Design notes on a minibinder for a MaoC family dehydratase

The target is a MaoC family dehydratase from Haloarculaceae, possibly one domain of it, and the binder is a 91-residue minibinder.

Target sequence: MESTGLDDNRINVGDRVTFSKTVSERDVKRFATASGDTNRLHLDEEYASQTRFGRRIVHGTLVCGLISAALARLPGVTIYLSQDLSFLKPAEVDDRLTAVCEVATDLGRNKYQLTTDVLDEDGDRLIEGQAAVLIDETPESGRVMVETLADS
Starting binder sequence: GVHIPAEFDDDGARLSWSIDEEVLDRVDDEKLARLQAVGMNFMMRSSNPAWLYAALVYRGRVTEEIREEFEDEVRDPEEEANRRAREILNS

The site on the target combines an exposed strand, I79 to F87, with the helix residues G60, T61, V63 and C64 and the loops around D37, R52 to H59, and L88 to A91. The binder's second strand, roughly A13 to I19, pairs with the target strand through backbone hydrogen bonds. Its second helix, roughly Q36 to R59, lies across the target's helix and loops. At the start, the binder's W17 and W51 have the broadest contacts. Structures and outcomes alike are computed here, not measured: treat them as likely but unverified predictions of a structural model. Each round is compared with the baseline, the best design so far.

Round 1 tries A to K at position 13. Here's what A to K at position 13 is predicted to do to this binder: it lowers affinity by a large margin. The baseline stays as it was. A13 sits in the binder's second strand, where its backbone hydrogen-bonds with the backbone of the target's F87. The model gives no reliable placement for K13, so the contacts don't explain the drop. One possible reason is size: alanine is small, and a much larger side chain may not fit at this point in the strand.

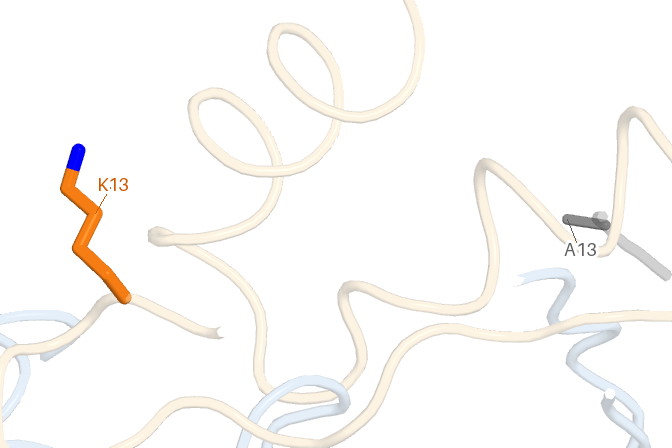
A to K at position 13, laid onto the earlier design's pose, with the old side chain in gray and the new one in orange; target residues would be blue, but none is close enough to be drawn. Here and below, any dashes link polar atoms that lie close in one sampled model; some don't hold up in repeat predictions, and the text doesn't count them.

Round 2 tries N to E at position 48. Binding with N to E at position 48 is predicted to improve, and the change joins the baseline. Position 48 is in the binder's second helix. N48 makes only faint contact with the target's D37 and H42. E48 hydrogen-bonds to H42, rests against H59, and its side chain also hydrogen-bonds to the backbone of G60 and T61. It does sit near D37, another negative charge. The likely benefit is an acidic group beside two histidines, which can carry positive charge, and this may outweigh the repulsion from D37.

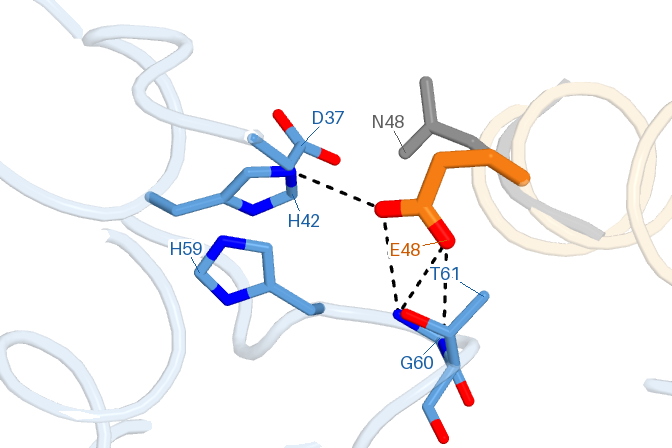
N to E at position 48, with the target's D37, H42, H59, G60 and T61.

Round 3 combines S to I at position 47 with F to A at position 70. Predicted binding verdict, S47I with F70A in the binder: improved. Both changes join the baseline. S47, in the second helix, has slight contact with the target's F87, while I47 lies against G60, T61, C64 and F87. In the third helix, F70 gives up its contact with the target's R52, and the binder's neighboring I66 now touches R52 instead. The added nonpolar surface at position 47 is a plausible source of the gain, but the two changes came together and can't be separated.

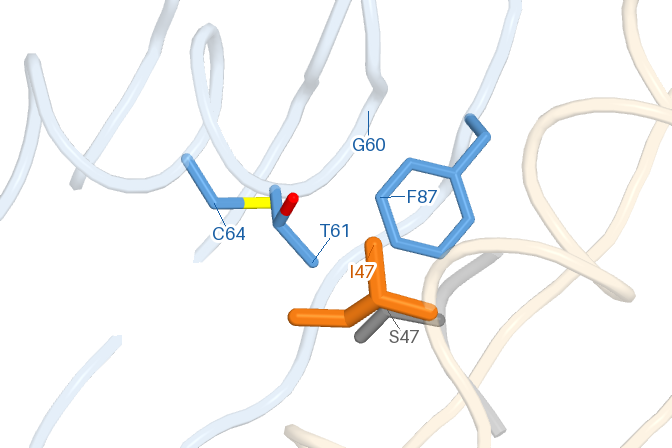
S to I at position 47, with the target's G60, T61, C64 and F87.

Round 4 combines W to H at position 17, L to R at position 24 and M to L at position 43. Put simply, this trio is predicted to make the binder stick to the target less tightly. The baseline is kept. W17, in the second strand, covers the target's Y80, L81, S82 and Q83, and its side chain hydrogen-bonds to Q83. H17 keeps only the backbone pairing with Q83. In the first helix, R24 loses L24's contact with L81 and comes close to K111, a like charge. L43, in the second helix, still touches Q83 but no longer L85. Less nonpolar contact together with new repulsion would fit the result, though no single change can be blamed.

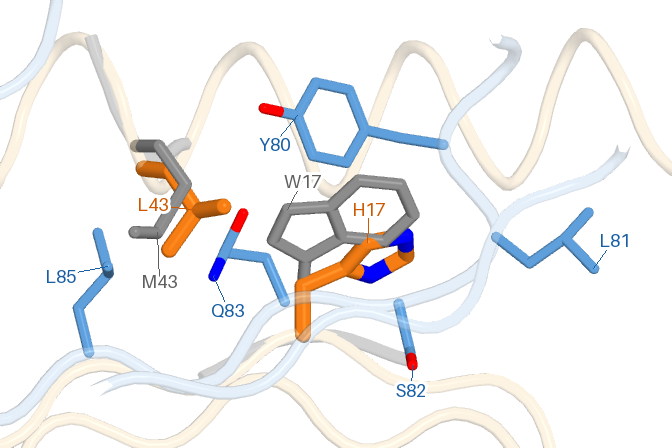
W to H at position 17 and M to L at position 43, with the target's Y80, L81, S82, Q83 and L85.

Round 5 combines D to N at position 11 with E to D at position 48. Scored the D11N, E48D variant; predicted verdict: inconsequential. The baseline remains. Position 11 is in a loop, and either residue only grazes the target's F87 and L88. At position 48, the shorter aspartate loses the contact with H59 and the hydrogen bonds to the backbone of G60 and T61, yet stays near D37. On its face that should cost something. Perhaps what matters most here is the acidic charge, which both side chains carry.

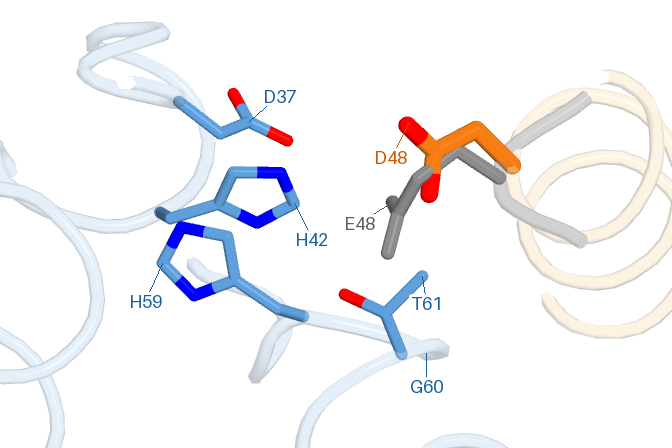
E to D at position 48, with the target's D37, H42, H59, G60 and T61.

Round 6 combines L to I at position 24 with Y to L at position 58. Here's what L24I with Y58L is expected to do to this binder: it lowers affinity. Neither change is carried forward. I24 touches the target's L81 just as L24 does. Y58, late in the second helix, rests on K89 and P90; L58 keeps K89 but loses P90. Next to it, the binder's R59 shifts, giving up its salt bridge with E92 while gaining a hydrogen bond to the backbone of R52. The lost contact between an aromatic ring and a proline is a reasonable suspect, but the pair was not tested apart.

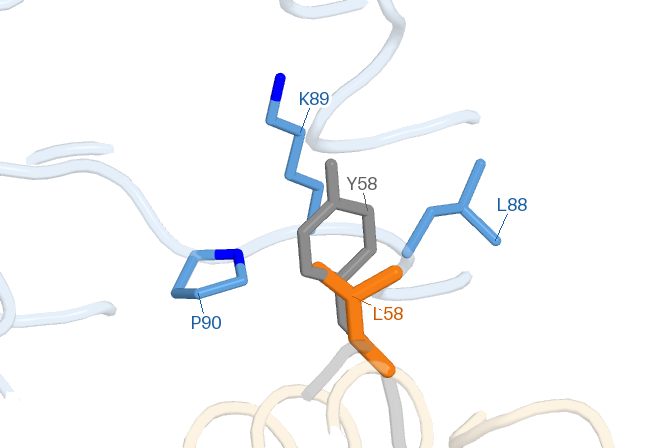
Y to L at position 58, with the target's L88, K89 and P90.

Round 7 combines W to L at position 17 with L to I at position 56. Binding with W17L and L56I is predicted to worsen, and by a lot. The baseline stands. I56, in the second helix, touches the target's R52 and F53 exactly as L56 does. L17 keeps its backbone bond with Q83 but loses the packing across Y80, L81, S82 and Q83. Leucine is nonpolar too, so the trouble probably lies in losing tryptophan's large surface, though L56I can't be fully cleared.

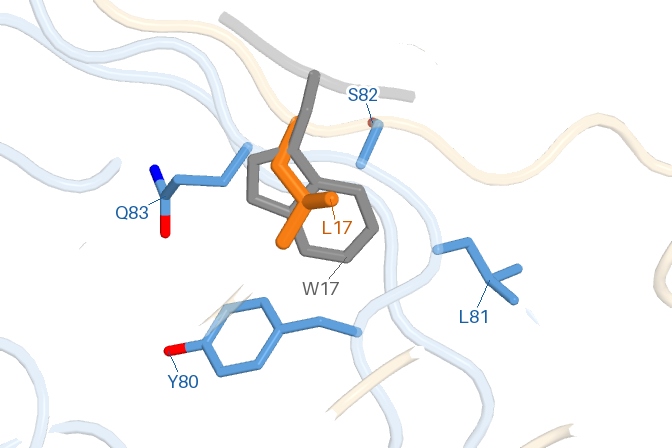
W to L at position 17, with the target's Y80, L81, S82 and Q83.

Round 8 combines S to A at position 16, M to A at position 40 and E to P at position 48. Predicted binding verdict, S16A, M40A and E48P in the binder: much worsened. All three are dropped. In the baseline, S16 lies against the target's D84, M40 against Y80, and E48 holds H59, G60 and T61. None of the replacements gets a dependable placement, so contacts can't explain the fall. Proline tends to disrupt a helix when placed inside one, which makes P48 a suspect, but the other two changes may contribute.

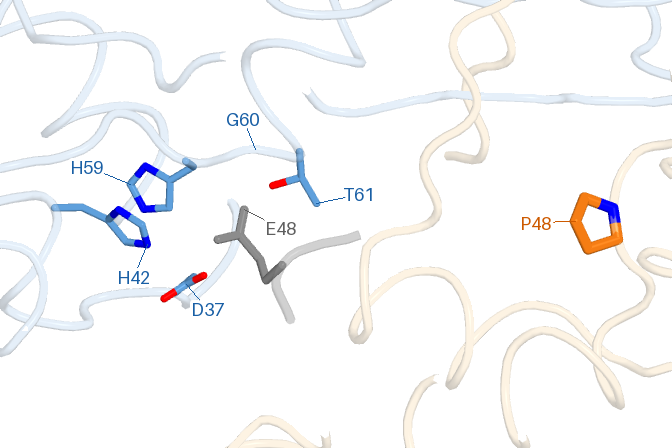
E to P at position 48, laid onto the earlier design's pose, with the target's D37, H42, H59, G60 and T61.

Round 9 tries L to H at position 52. Put simply, L to H at position 52 is predicted to make this binder stick to the target just as before. The baseline keeps L52. This second-helix residue touches the target's L41, F53 and I57, and H52 touches the same three. Histidine's ring is probably large enough to stand in for leucine here, despite being more polar.

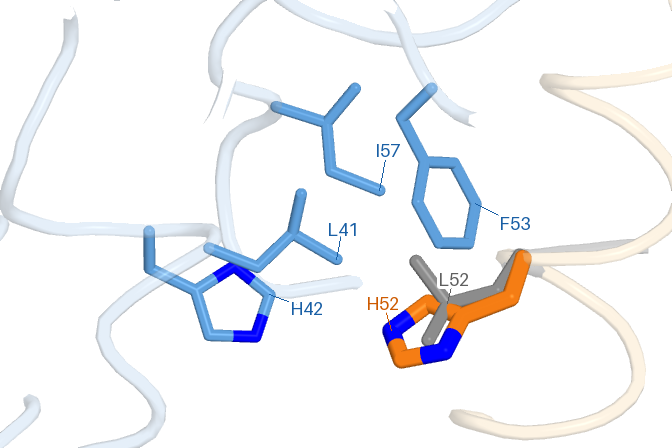
L to H at position 52, with the target's L41, H42, F53 and I57.

Round 10 combines G to V at position 12, A to I at position 13 and Q to Y at position 36. Scored the G12V, A13I, Q36Y variant; predicted verdict: strongly detrimental. The baseline is unchanged. V12 gains contact with the target's S86 and L88, and Y36 still only brushes Y80. I13, however, loses the backbone bond with F87, and farther along the strand the binder's I19 loses its own with L81. Bulk at position 13 may disturb the strand pairing, which would also suit the lysine result, but three changes share the blame.

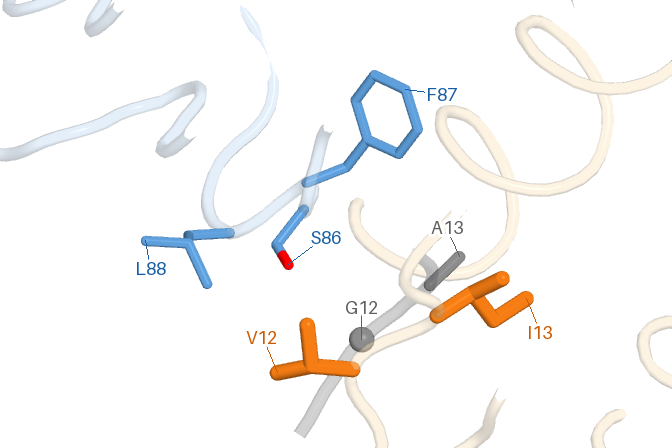
G to V at position 12 and A to I at position 13, with the target's S86, F87 and L88.

Round 11 combines P to W at position 5, L to H at position 52 and R to I at position 59. Here's what the three together are predicted to do to this binder: they raise affinity. All three join the baseline. W5, in the first strand, only grazes the target's D84. H52 keeps L41 and F53 but not I57. R59 gives up a hydrogen bond to the backbone of F53 and a salt bridge with E92, but it also sat near R55, a like charge; I59 simply rests on F53. Since L52H alone changed little, the gain more likely involves W5, I59 or the combination. Relief from the repulsion at R55 is one possible reason.

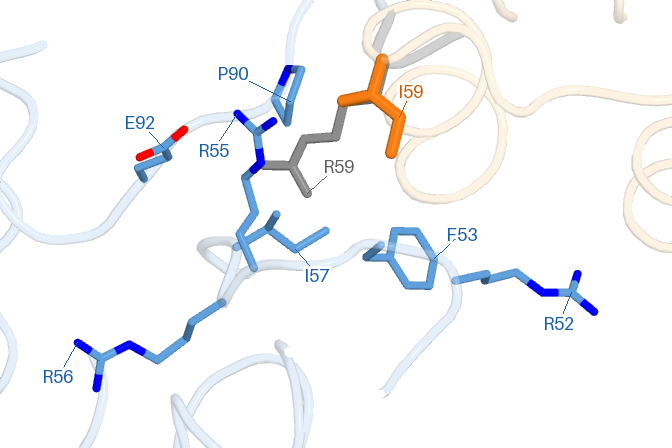
R to I at position 59, with the target's R52, F53, R55, R56, I57, P90 and E92.

Round 12 tries E to S at position 21. Binding with E to S at position 21 is predicted to hold. The baseline keeps E21. In the first helix, E21 forms salt bridges with the target's R109 and K111, and S21 has no lasting contact. The binder's D25 also pairs with R109 in the baseline, which may be why the loss matters little.

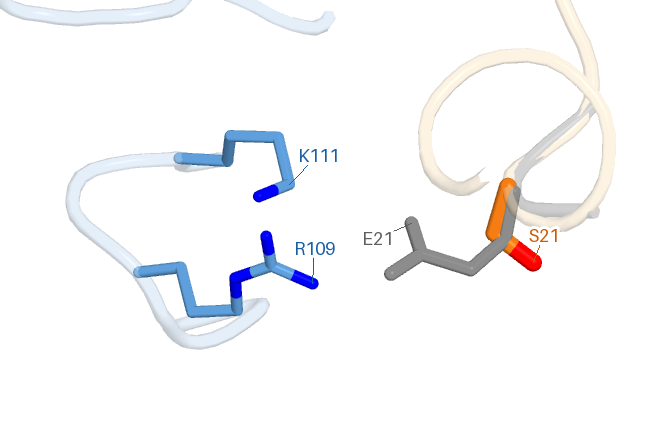
E to S at position 21, with the target's R109 and K111.

Round 13 tries I to V at position 66. Predicted binding verdict, I to V at position 66 in the binder: steady. I66 stays in the baseline. In the third helix, I66 lies against the target's R52, and the slightly smaller V66 scarcely reaches it. This contact at the edge of the interface probably contributes little.

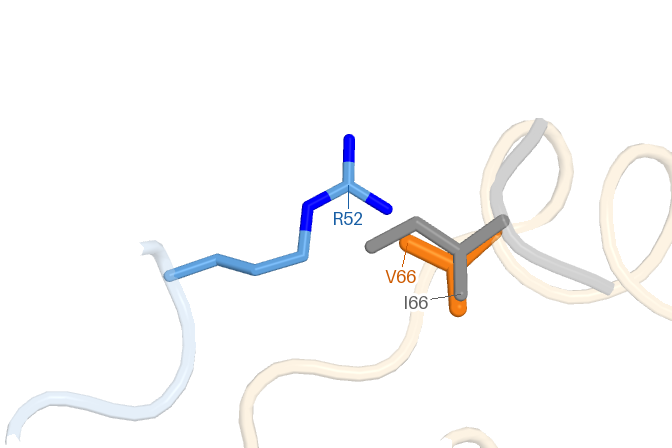
I to V at position 66, with the target's R52.

Round 14 tries W to Y at position 51. Put simply, W to Y at position 51 is predicted to leave this binder's grip on the target just as it was. The baseline keeps W51. In the second helix, W51 lies against H59, G60, V63, F87, P90, A91 and I127 of the target, and its side chain hydrogen-bonds to the backbone of V58. Y51 loses V63 and I127 but touches I57 and V58, keeps that hydrogen bond and adds one to the backbone of A91. Tyrosine, also aromatic and able to hydrogen-bond, seems to make up for its smaller size.

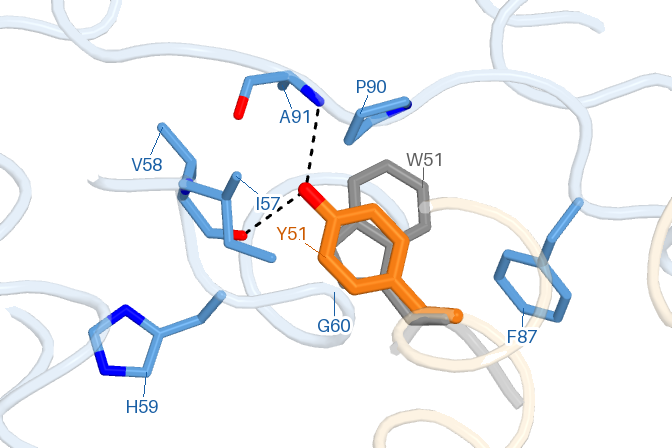
W to Y at position 51, with the target's I57, V58, H59, G60, F87, P90 and A91.

Round 15 tries I to V at position 47. Scored the I47V variant; predicted verdict: inconsequential. The baseline keeps I47. V47 touches the same target residues, G60, T61, C64 and F87. The two side chains are both branched and nonpolar, differing by one carbon, so a similar result is reasonable.

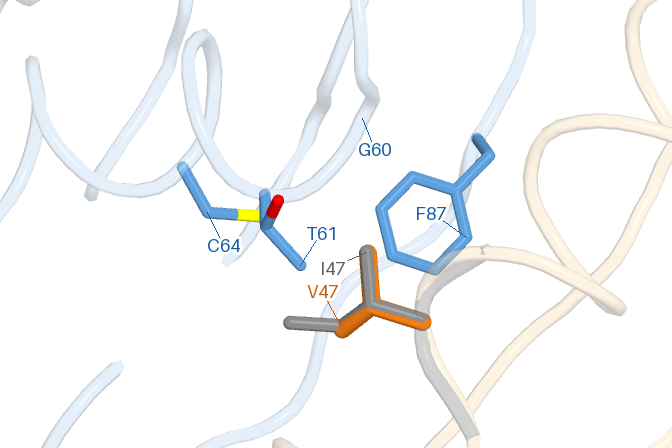
I to V at position 47, with the target's G60, T61, C64 and F87.

The best design overall is the one from round 11. It carries P5W, S47I, N48E, L52H, R59I and F70A, and is predicted to bind far more strongly than the starting design.

Final binder sequence: GVHIWAEFDDDGARLSWSIDEEVLDRVDDEKLARLQAVGMNFMMRSIEPAWHYAALVYIGRVTEEIREEAEDEVRDPEEEANRRAREILNS

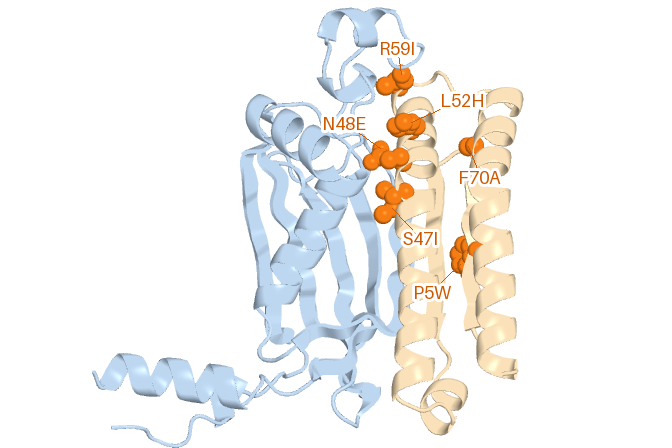
The whole final complex, with the target in pale blue, the binder in pale orange, and the side chains that differ from the start as orange spheres.

What this target wants from a binder, as far as the predictions favor anything, is a well-paired strand and a mostly nonpolar helix. On the strand, they favor keeping alanine at position 13, since both larger residues tried there came with large losses, and tryptophan at position 17 over Y80 to Q83, since both replacements came with losses, though never alone. On the helix, position 47 suits a branched nonpolar side chain, isoleucine or valine, against G60, T61, C64 and F87. Position 48 suits an acid near H42 and H59; proline there is best avoided, though it was tried only alongside other changes. Position 51 wants an aromatic residue that can also hydrogen-bond, and tryptophan and tyrosine serve equally. Position 52 accepts leucine or histidine. Tyrosine at position 58 and isoleucine at position 59 look favorable, with less certainty because their changes came in groups. Positions 21 and 66 tolerate the substitutions tried, so they are poor places to look for large gains. A positive charge near K111 or R55 is a reasonable thing to avoid, but neither case was isolated.